# Mutational analysis of an antibody Fv against a putative bacterial endonuclease

The starting design was an antibody Fv modelled against a helix, the neighboring strands and the aromatic C-terminal tail of a putative bacterial endonuclease. All structures and binding effects described here were computed and would need experiments to confirm them.

Target: MNATFYILYSNDADKYYIGHTTEPIKERLRKHLSNHDGFTAKYKDWTIIYTEEYATKELAYQRERQVKAWKSRKKIARFFFYF

Starting design: VH: QVQLPESGPRLVKPSETLSLTCSVSGESITAGAASLTWIRQHPGKGLEWIGNIYLFGFTNYSPSLKTRLTISIDTSKNQFYLRLNSATAADTAVYYCAREDGSEPGSPSSLRGMGVWGQGTTVTVSS VL: DIVMTQSPLSLPVTPGEPASISCRSSQSLLDSDGINYLDWYLQKPGQSPQLLIYLASKRASGVPDRFSGSGSGTYFTLKISRVEAEDVGVYYCMQSLEDPDTFGQGTKVEIK

Modelled complex:
């Protein structure tokens, strides 16, 4: 069973969101855009900027934890936001 | 051969906005790029990083300039821009644009340094 | 801000002899990915800077093999095995680990 590590970006917020899902990524994005209580709820221009596919949910979650632990906007930018 | 000429007014009056354009010739401005960067060099001094811009307009600014600084890009014109509001004499410098060469997204060694530089343009802020 | 300190600030050289420039950072440039985010640039008289070495030890395209970079953490060295006349100029180290990117003060290399 497959899972996706993903990054969203909002130009309006100038913020990124890091997550994982076992759902199709477009369905997961739709839920982010409709969720009024979550981190992404304040802005409607979130888009998927990066994905990685993993064989299991645990592997995708492990990648999410790894990348969140960077706590560095610069490292996120230079690894995932290049042209 | 790629080139990154800088352009804009050479003389700026105090309190006015310093505006520069970096144009690319020879290829797309984003070809091989991880980011696009502005650097300046005050007369007789070393190099100072000003800020950069990544894909989707993701920008980073020097904290000392952040409140006055905007960096933007227009890929359809093959240009990126520096706007520094409320100029003072302390902003007198040679301004360079540079391209930080990129690697694959998510790779541990994604940066390859600023491999392409413009020729520099001197901006004087004076009455 | 990470402070970058170069030594020496002035380095008179004789062509054909080796030269060495050191760069020290106020905090480690070795990230959790095992990479040192340290680059070296040369600014020849009247020219824009040019990249010599990236990620502490990797030569940029077209840079002669007489240039080498080494070091890790907080201490880095640029070496020129045999200085040539075209090597004159100001050498800068730069860290790109954390914003703002910061340069050393520069080392002026000139023929004595």
């Amino acid at each position: 069973m497959n899972a996706t590590f993903y990054i969203l970006y909002s130009n309006d917020a100038d913020k990124y969101y890091i997550g994982h899902t076992t759902e199709p990524i477009k369905e997961r994005l739709r839920k982010h855009l409709s969720n009024h209580d979550g981190f992404t709820a304040k802005y409607k221009d979130w888009t998927i900027i990066y994905t990685e596919e993993y064989a299991t949910k645990e592997l995708a979650y492990q990648r999410e934890r790894q990348v969140k632990a960077w706590k560095s906007r610069k490292k996120i930018a230079r690894f995932f936001f290049y042209f | 051969q790629v080139q990154l000429p800088e352009s804009g007014p050479r003389l700026v009056k105090p309190s006015e906005t310093l505006s520069l354009t970096c144009s690319v010739s020879g290829e797309s401005i984003t070809a091989g790029a991880a980011s696009l960067t502005w650097i300046r060099q005050h007369p007789g001094k070393g190099l100072e990083w000003i800020g950069n811009i990544y894909l989707f307009g993701f920008t980073n600014y020097s904290p000392s300039l952040k409140t006055r600084l905007t960096i933007s890009i227009d890929t359809s014109k093959n240009q990126f821009y520096l706007r520094l509001n409320s100029a003072t004499a302390a902003d007198t410098a040679v301004y360079y644009c540079a391209r930080e060469d990129g690697s694959e997204p998510g790779s541990p060694s994604s940066l390859r340094g600023m491999g392409v530089w413009g020729q520099g343009t001197t901006v004087t802020v004076s009455s | 801000d990470i402070v970058m300190t170069q030594s020496p600030l002035s380095l008179p050289v004789t062509p054909g002899e080796p030269a060495s420039i050191s760069c020290r950072s106020s905090q480690s440039l070795l990230d959790s990915d095992g990479i040192n985010y340290l680059d070296w640039y040369l600014q020849k008289p009247g020219q824009s800077p040019q990249l010599l070495i990236y990620l502490a030890s990797k030569r940029a395209s077209g840079v002669p093999d007489r240039f080498s970079g080494s070091g890790s953490g907080t201490y880095f060295t640029l070496k020129i095995s045999r200085v040539e006349a075209e090597d004159v100029g100001v050498y800068y180290c730069m860290q790109s680990l954390e914003d703002p990117d910061t340069f050393g003060q520069g080392t002026k290399v000139e023929i004595k």

Residues are numbered sequentially along each chain, and binder residues carry the prefix VH or VL. CDR-H2 packed against target Tyr9, Tyr16 and Ile49 on the strands, Ala77 on the helix and Phe81 in the tail. CDR-H1 and CDR-H3 flanked the tail, while VL aspartates paired with target Lys74 and Lys75. Each variant was built on, and compared with, the best design so far, termed the baseline.

## 1. VH Gly106Val

Gly106Val in CDR-H3 gave a better predicted binder and became the baseline. Glycine had made a backbone hydrogen bond with target Phe79, whereas valine only grazed Phe79 and Tyr82. These contacts did not explain the gain, although valine may have stiffened the loop or offered nonpolar surface to the rings.

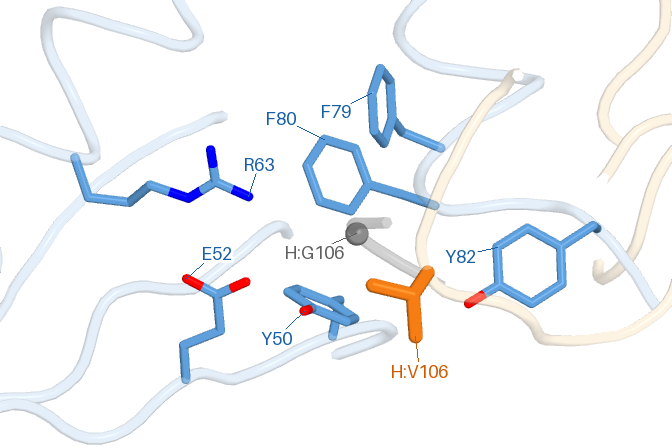
VH Gly106Val near target Phe79 and Tyr82, with the old side chain gray, the new one orange and target residues blue. In every panel, a dashed line is a polar contact in that particular model; some don't hold up in repeat predictions, and the text doesn't count them.

## 2. VH Pro105Leu

The calculation strongly disfavored Pro105Leu in CDR-H3. Proline had made only marginal contact with target Tyr82, yet the variant could not be placed reliably. Proline restricts the backbone, so its contribution may have been to loop shape.

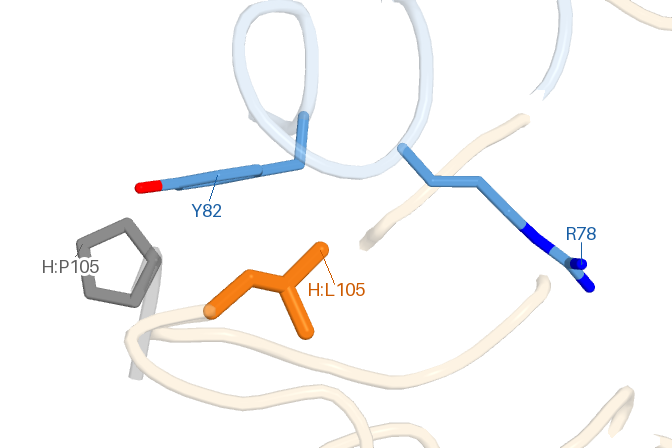
VH Pro105Leu, overlaid on the earlier pose, with target Arg78 and Tyr82.

## 3. VH Phe58Val

Phe58Val in CDR-H2 was a much poorer predicted binder. The ring had nestled among target Tyr9, Tyr16, Arg73, Ala77 and Phe81, and with valine no dependable binding mode emerged. The short side chain probably could not fill this pocket between strands and helix.

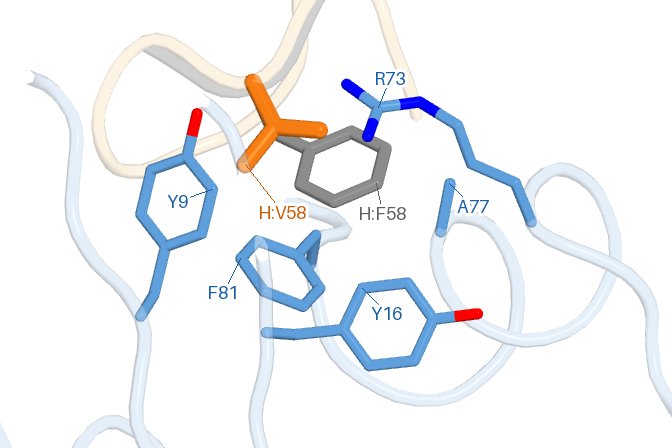
VH Phe58Val, overlaid on the earlier pose, with target Tyr9, Tyr16, Arg73, Ala77 and Phe81.

## 4. VH Phe58Tyr

Phe58Tyr was also heavily disfavored by the calculation. Tyrosine kept most of the packing but lost contact with target Tyr16, and its hydroxyl gained no hydrogen bond to the target. Together with the valine result, this suggested a pocket closely matched to an unsubstituted, nonpolar ring.

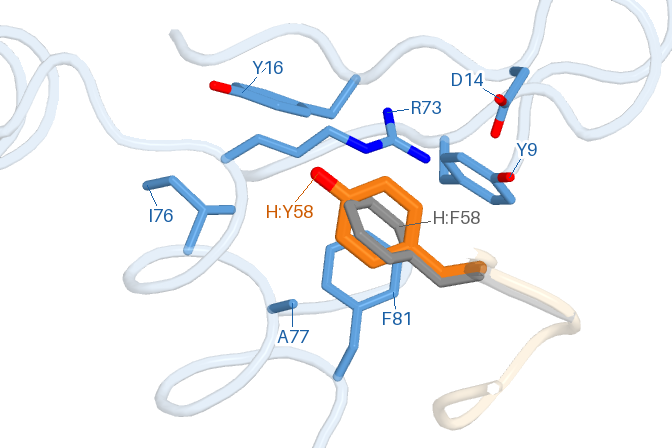
VH Phe58Tyr among target Tyr9, Tyr16, Arg73, Ala77 and Phe81.

## 5. VH Phe56Gly and VH Pro108Leu

Combining Phe56Gly in CDR-H2 with Pro108Leu in CDR-H3 produced a far poorer predicted binder. VH Phe56 had packed against target Tyr9, Ile49 and Phe81, with its backbone hydrogen-bonded to Asn11, and VH Pro108 had rested on target Phe79. The variant's placement was uncertain. Lost aromatic packing or an altered loop could have been responsible.

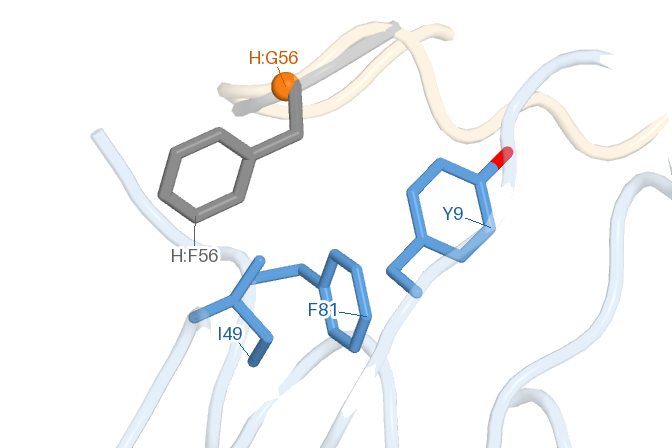
VH Phe56Gly, overlaid on the earlier pose, with target Tyr9, Ile49 and Phe81.

## 6. VH Asn60His

The calculation disfavored Asn60His in CDR-H2 by a wide margin. Asparagine had hydrogen-bonded to target Arg73, whereas histidine packed against it and bonded to Tyr16 instead. VH Phe56 lost its contacts with target Tyr9, Asn11 and Ile49. The larger ring may have shifted the loop, at a cost not repaid by new packing elsewhere on target Ile49 and Lys75.

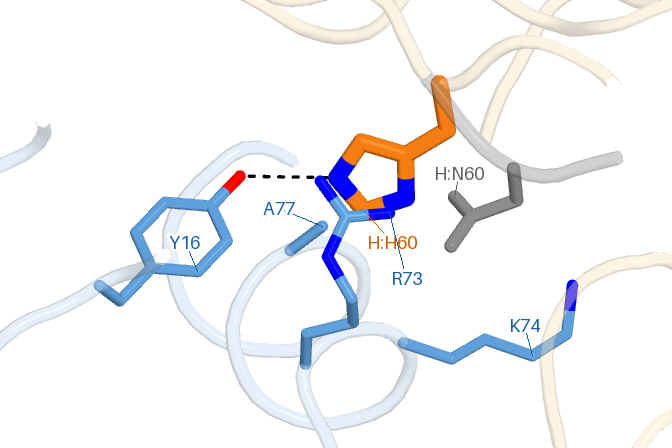
VH Asn60His beside target Tyr16 and Arg73.

## 7. VL Tyr37Pro

Tyr37Pro in CDR-L1 left predicted binding essentially unchanged and was not retained. Tyrosine had lain against target Arg78, which proline scarcely reached. The salt bridge from VL Asp31 to target Lys75 also disappeared, as did packing of VH Leu55 on target Tyr82 and VH Phe56 on target Tyr9. These contacts appeared dispensable in this setting.

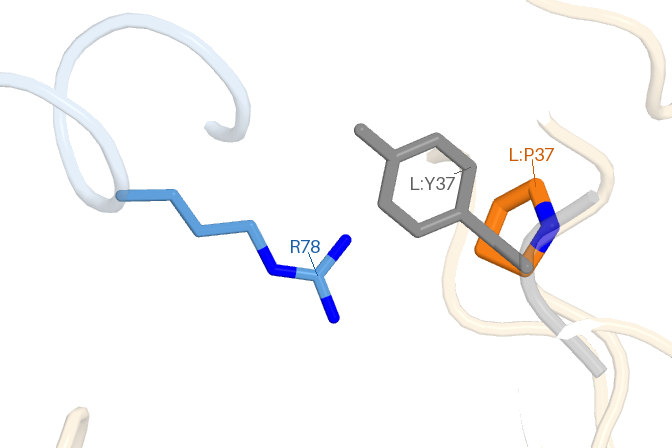
VL Tyr37Pro beside target Arg78.

## 8. VH Ser35Asn and VL Asp31Lys

Ser35Asn in CDR-H1 together with Asp31Lys in CDR-L1 gave a much poorer predicted binder. Serine had only brushed target Phe83, while aspartate had paired with target Lys75. No reliable complex was obtained. Placing lysine opposite a basic helix plausibly caused repulsion, but an effect of the asparagine could not be excluded.

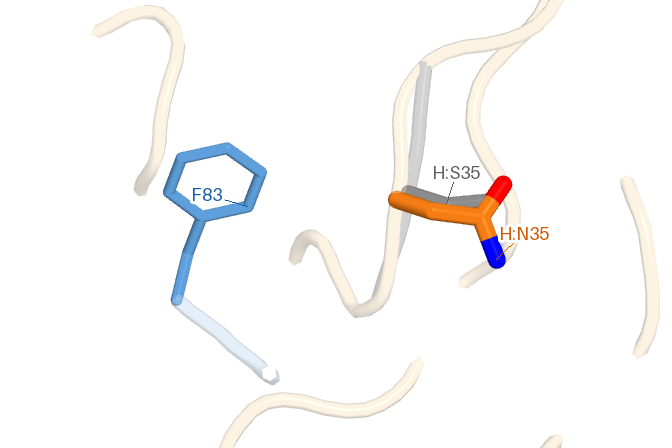
VH Ser35Asn near target Phe83.

## 9. VH Phe56Asn

Phe56Asn alone was strongly disfavored by the calculation. The packing of phenylalanine on target Tyr9, Ile49 and Phe81 gave way to an ill-defined binding mode. A small polar amide is a poor match for this hydrophobic patch, and loss of the ring may likewise have contributed in variant 5.

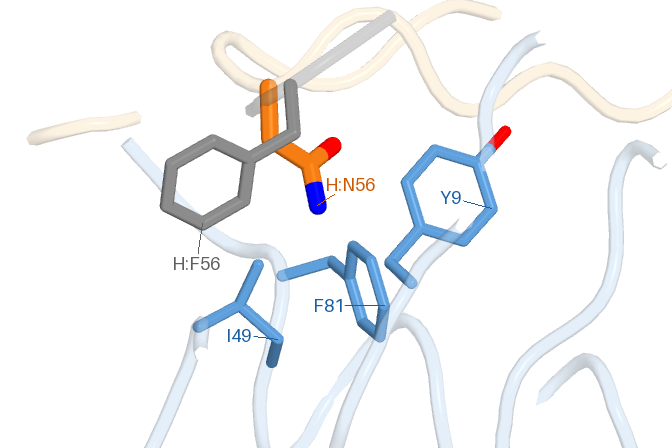
VH Phe56Asn, overlaid on the earlier pose, with target Tyr9, Ile49 and Phe81.

## 10. VH Gly57Thr and VL Asp101Trp

The variant carrying Gly57Thr in CDR-H2 and Asp101Trp in CDR-L3 was a far poorer predicted binder. Glycine had lightly touched target Tyr9 and Asn11, and aspartate had formed a salt bridge with target Lys74. The new complex could not be modelled with confidence. Branched threonine may have strained the loop, or bulky, neutral tryptophan may have disrupted the charge pairing.

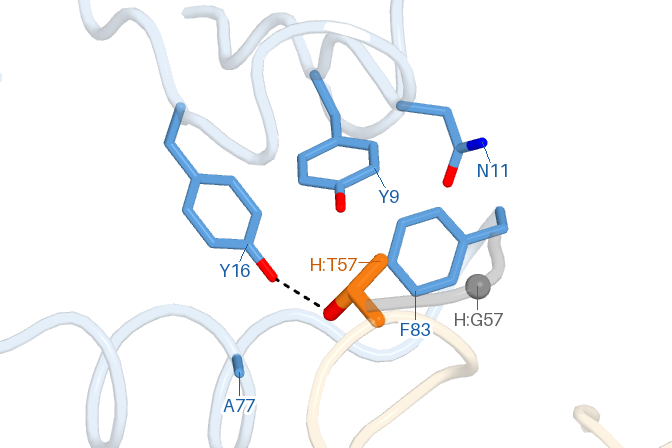
VH Gly57Thr near target Tyr9 and Asn11.

## 11. VH Ala34Val

The calculation favored Ala34Val in CDR-H1, and it was carried forward. Alanine had skimmed target Phe81, Tyr82 and Phe83, whereas valine packed against Arg78 and Tyr82. The added methyl groups probably filled space between helix and tail, outweighing the loss of contact between VH Leu55 and target Tyr82.

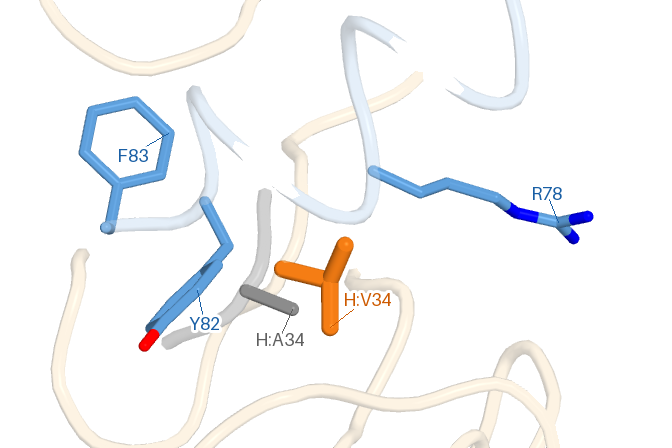
VH Ala34Val with target Arg78, Tyr82 and Phe83.

## 12. VH Ala33Ser and VH Gly57Asn

Ala33Ser in CDR-H1 with Gly57Asn in CDR-H2 yielded a better predicted binder, and both entered the baseline. Serine preserved alanine's packing and backbone hydrogen bond with target Phe83. Asparagine, like glycine, made only glancing contact with target Tyr9 and Asn11. The contacts thus neither explained the gain nor assigned it to one mutation. Asparagine does readily adopt glycine-like turn conformations, which may be why it was accommodated.

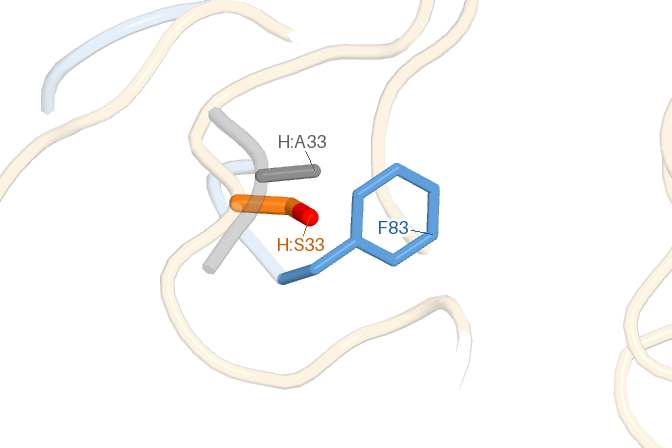
VH Ala33Ser beside target Phe83.

## 13. VH Val106Ile

Val106Ile was neither favored nor disfavored, so valine stayed. In this baseline valine packed against target Phe79 and Tyr82, and isoleucine did the same. The extra carbon apparently added little.

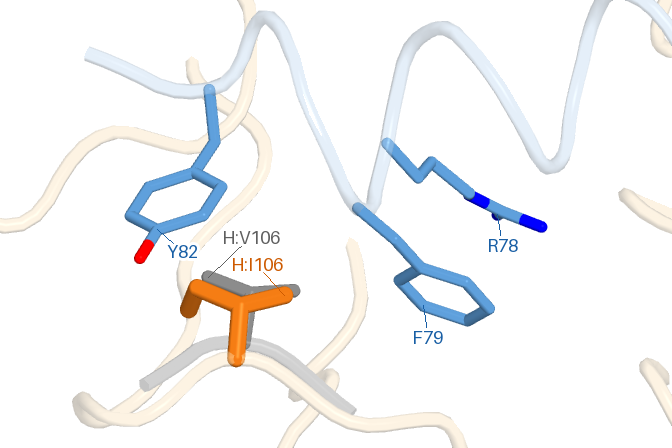
VH Val106Ile with target Phe79 and Tyr82.

## 14. VH Leu55Gly

Leu55Gly in CDR-H2 was a poorer predicted binder. The backbone hydrogen bond with target Phe81 survived, but leucine's packing on Phe81 and Phe83 was lost, along with that of VH Val34 on target Tyr82. The tail therefore seemed to need nonpolar cover as well as backbone pairing.

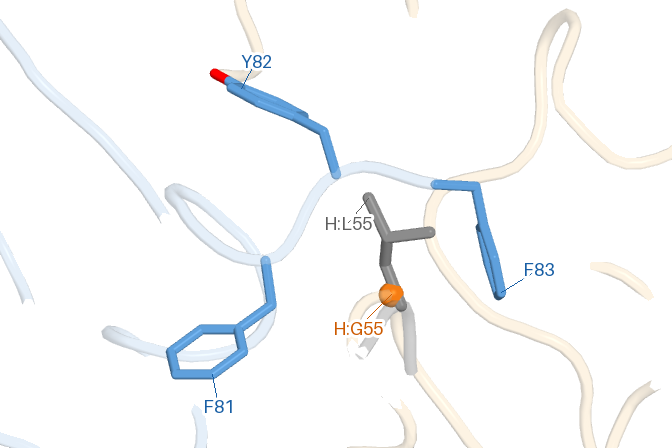
VH Leu55Gly with target Phe81, Tyr82 and Phe83.

## 15. VH Leu111Phe and VL Ser96Gln

Leu111Phe in CDR-H3 with Ser96Gln in CDR-L3 gave a comparable predicted binder, and neither was kept. Phenylalanine packed on target Arg78 and Phe79 as leucine had. Glutamine retained serine's hydrogen bonding to Arg78 and added packing, while VL Tyr37 lost contact there. The pair may simply have exchanged one contact for another.

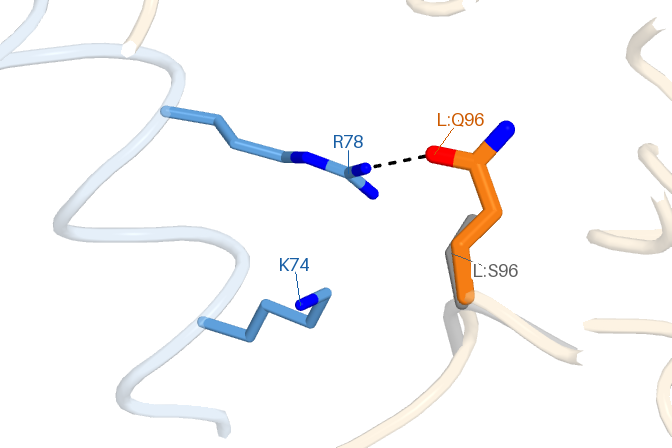
VL Ser96Gln with target Lys74 and Arg78.

## 16. VL Tyr37Lys

Tyr37Lys in CDR-L1 made no appreciable difference to predicted binding, and the baseline stood. Tyrosine's packing on target Arg78 was reduced to a faint contact. As with proline, the result suggested that the ring contributed little.

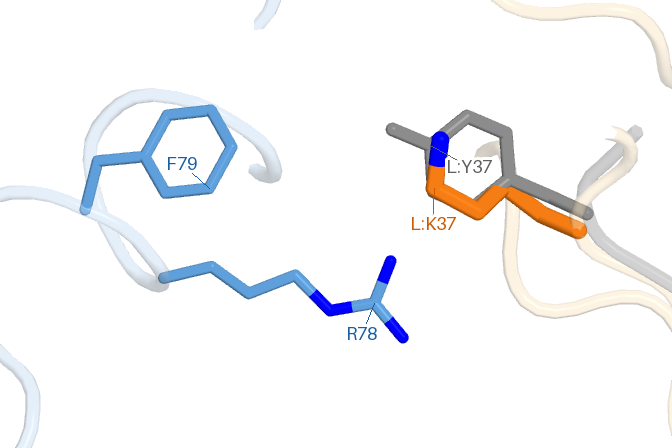
VL Tyr37Lys near target Arg78 and Phe79.

## Final design and target preferences

The best design was variant 12, which carried VH Ala33Ser, Ala34Val, Gly57Asn and Gly106Val with VL unchanged. It was a far better predicted binder than the starting design, and its interface was modelled with confidence.

Final design: VH: QVQLPESGPRLVKPSETLSLTCSVSGESITAGSVSLTWIRQHPGKGLEWIGNIYLFNFTNYSPSLKTRLTISIDTSKNQFYLRLNSATAADTAVYYCAREDGSEPVSPSSLRGMGVWGQGTTVTVSS VL: DIVMTQSPLSLPVTPGEPASISCRSSQSLLDSDGINYLDWYLQKPGQSPQLLIYLASKRASGVPDRFSGSGSGTYFTLKISRVEAEDVGVYYCMQSLEDPDTFGQGTKVEIK

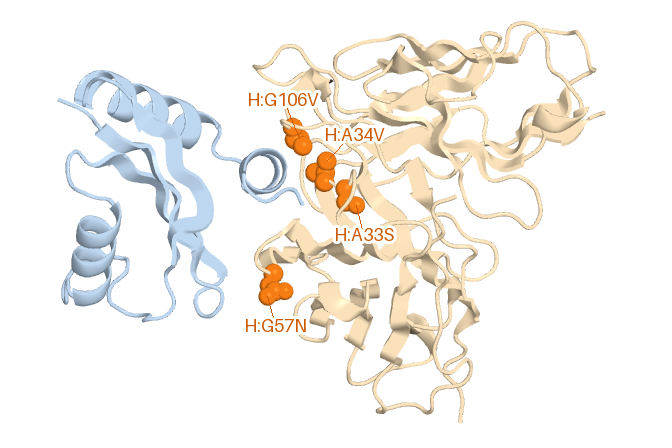
The final complex, with the target pale blue, the binder pale orange and side chains differing from the start as orange spheres.

The predictions favored a hydrophobic CDR-H2 core: phenylalanine at VH 58 in the pocket around target Tyr16 and Ala77, phenylalanine at VH 56 over target Ile49 and Phe81, and leucine at VH 55 against the tail. Beside this core, they preferred asparagine at VH 60 for hydrogen bonding to target Arg73. Around target Phe79 and Tyr82, they favored valine at VH 34, valine or isoleucine at VH 106, and proline at VH 105. VH Ser33 and Asn57 were favored as a pair.

Acidic residues at VL 31, 33, 99 and 101 complemented target Lys74 and Lys75, although evidence for keeping them was indirect, as VL 31 and 101 were altered only in double mutants. VL 37 was permissive. The changes to avoid, according to the predictions, were shrinking the CDR-H2 hydrophobic side chains, adding a hydroxyl at VH 58, and introducing histidine at VH 60 or leucine at VH 105.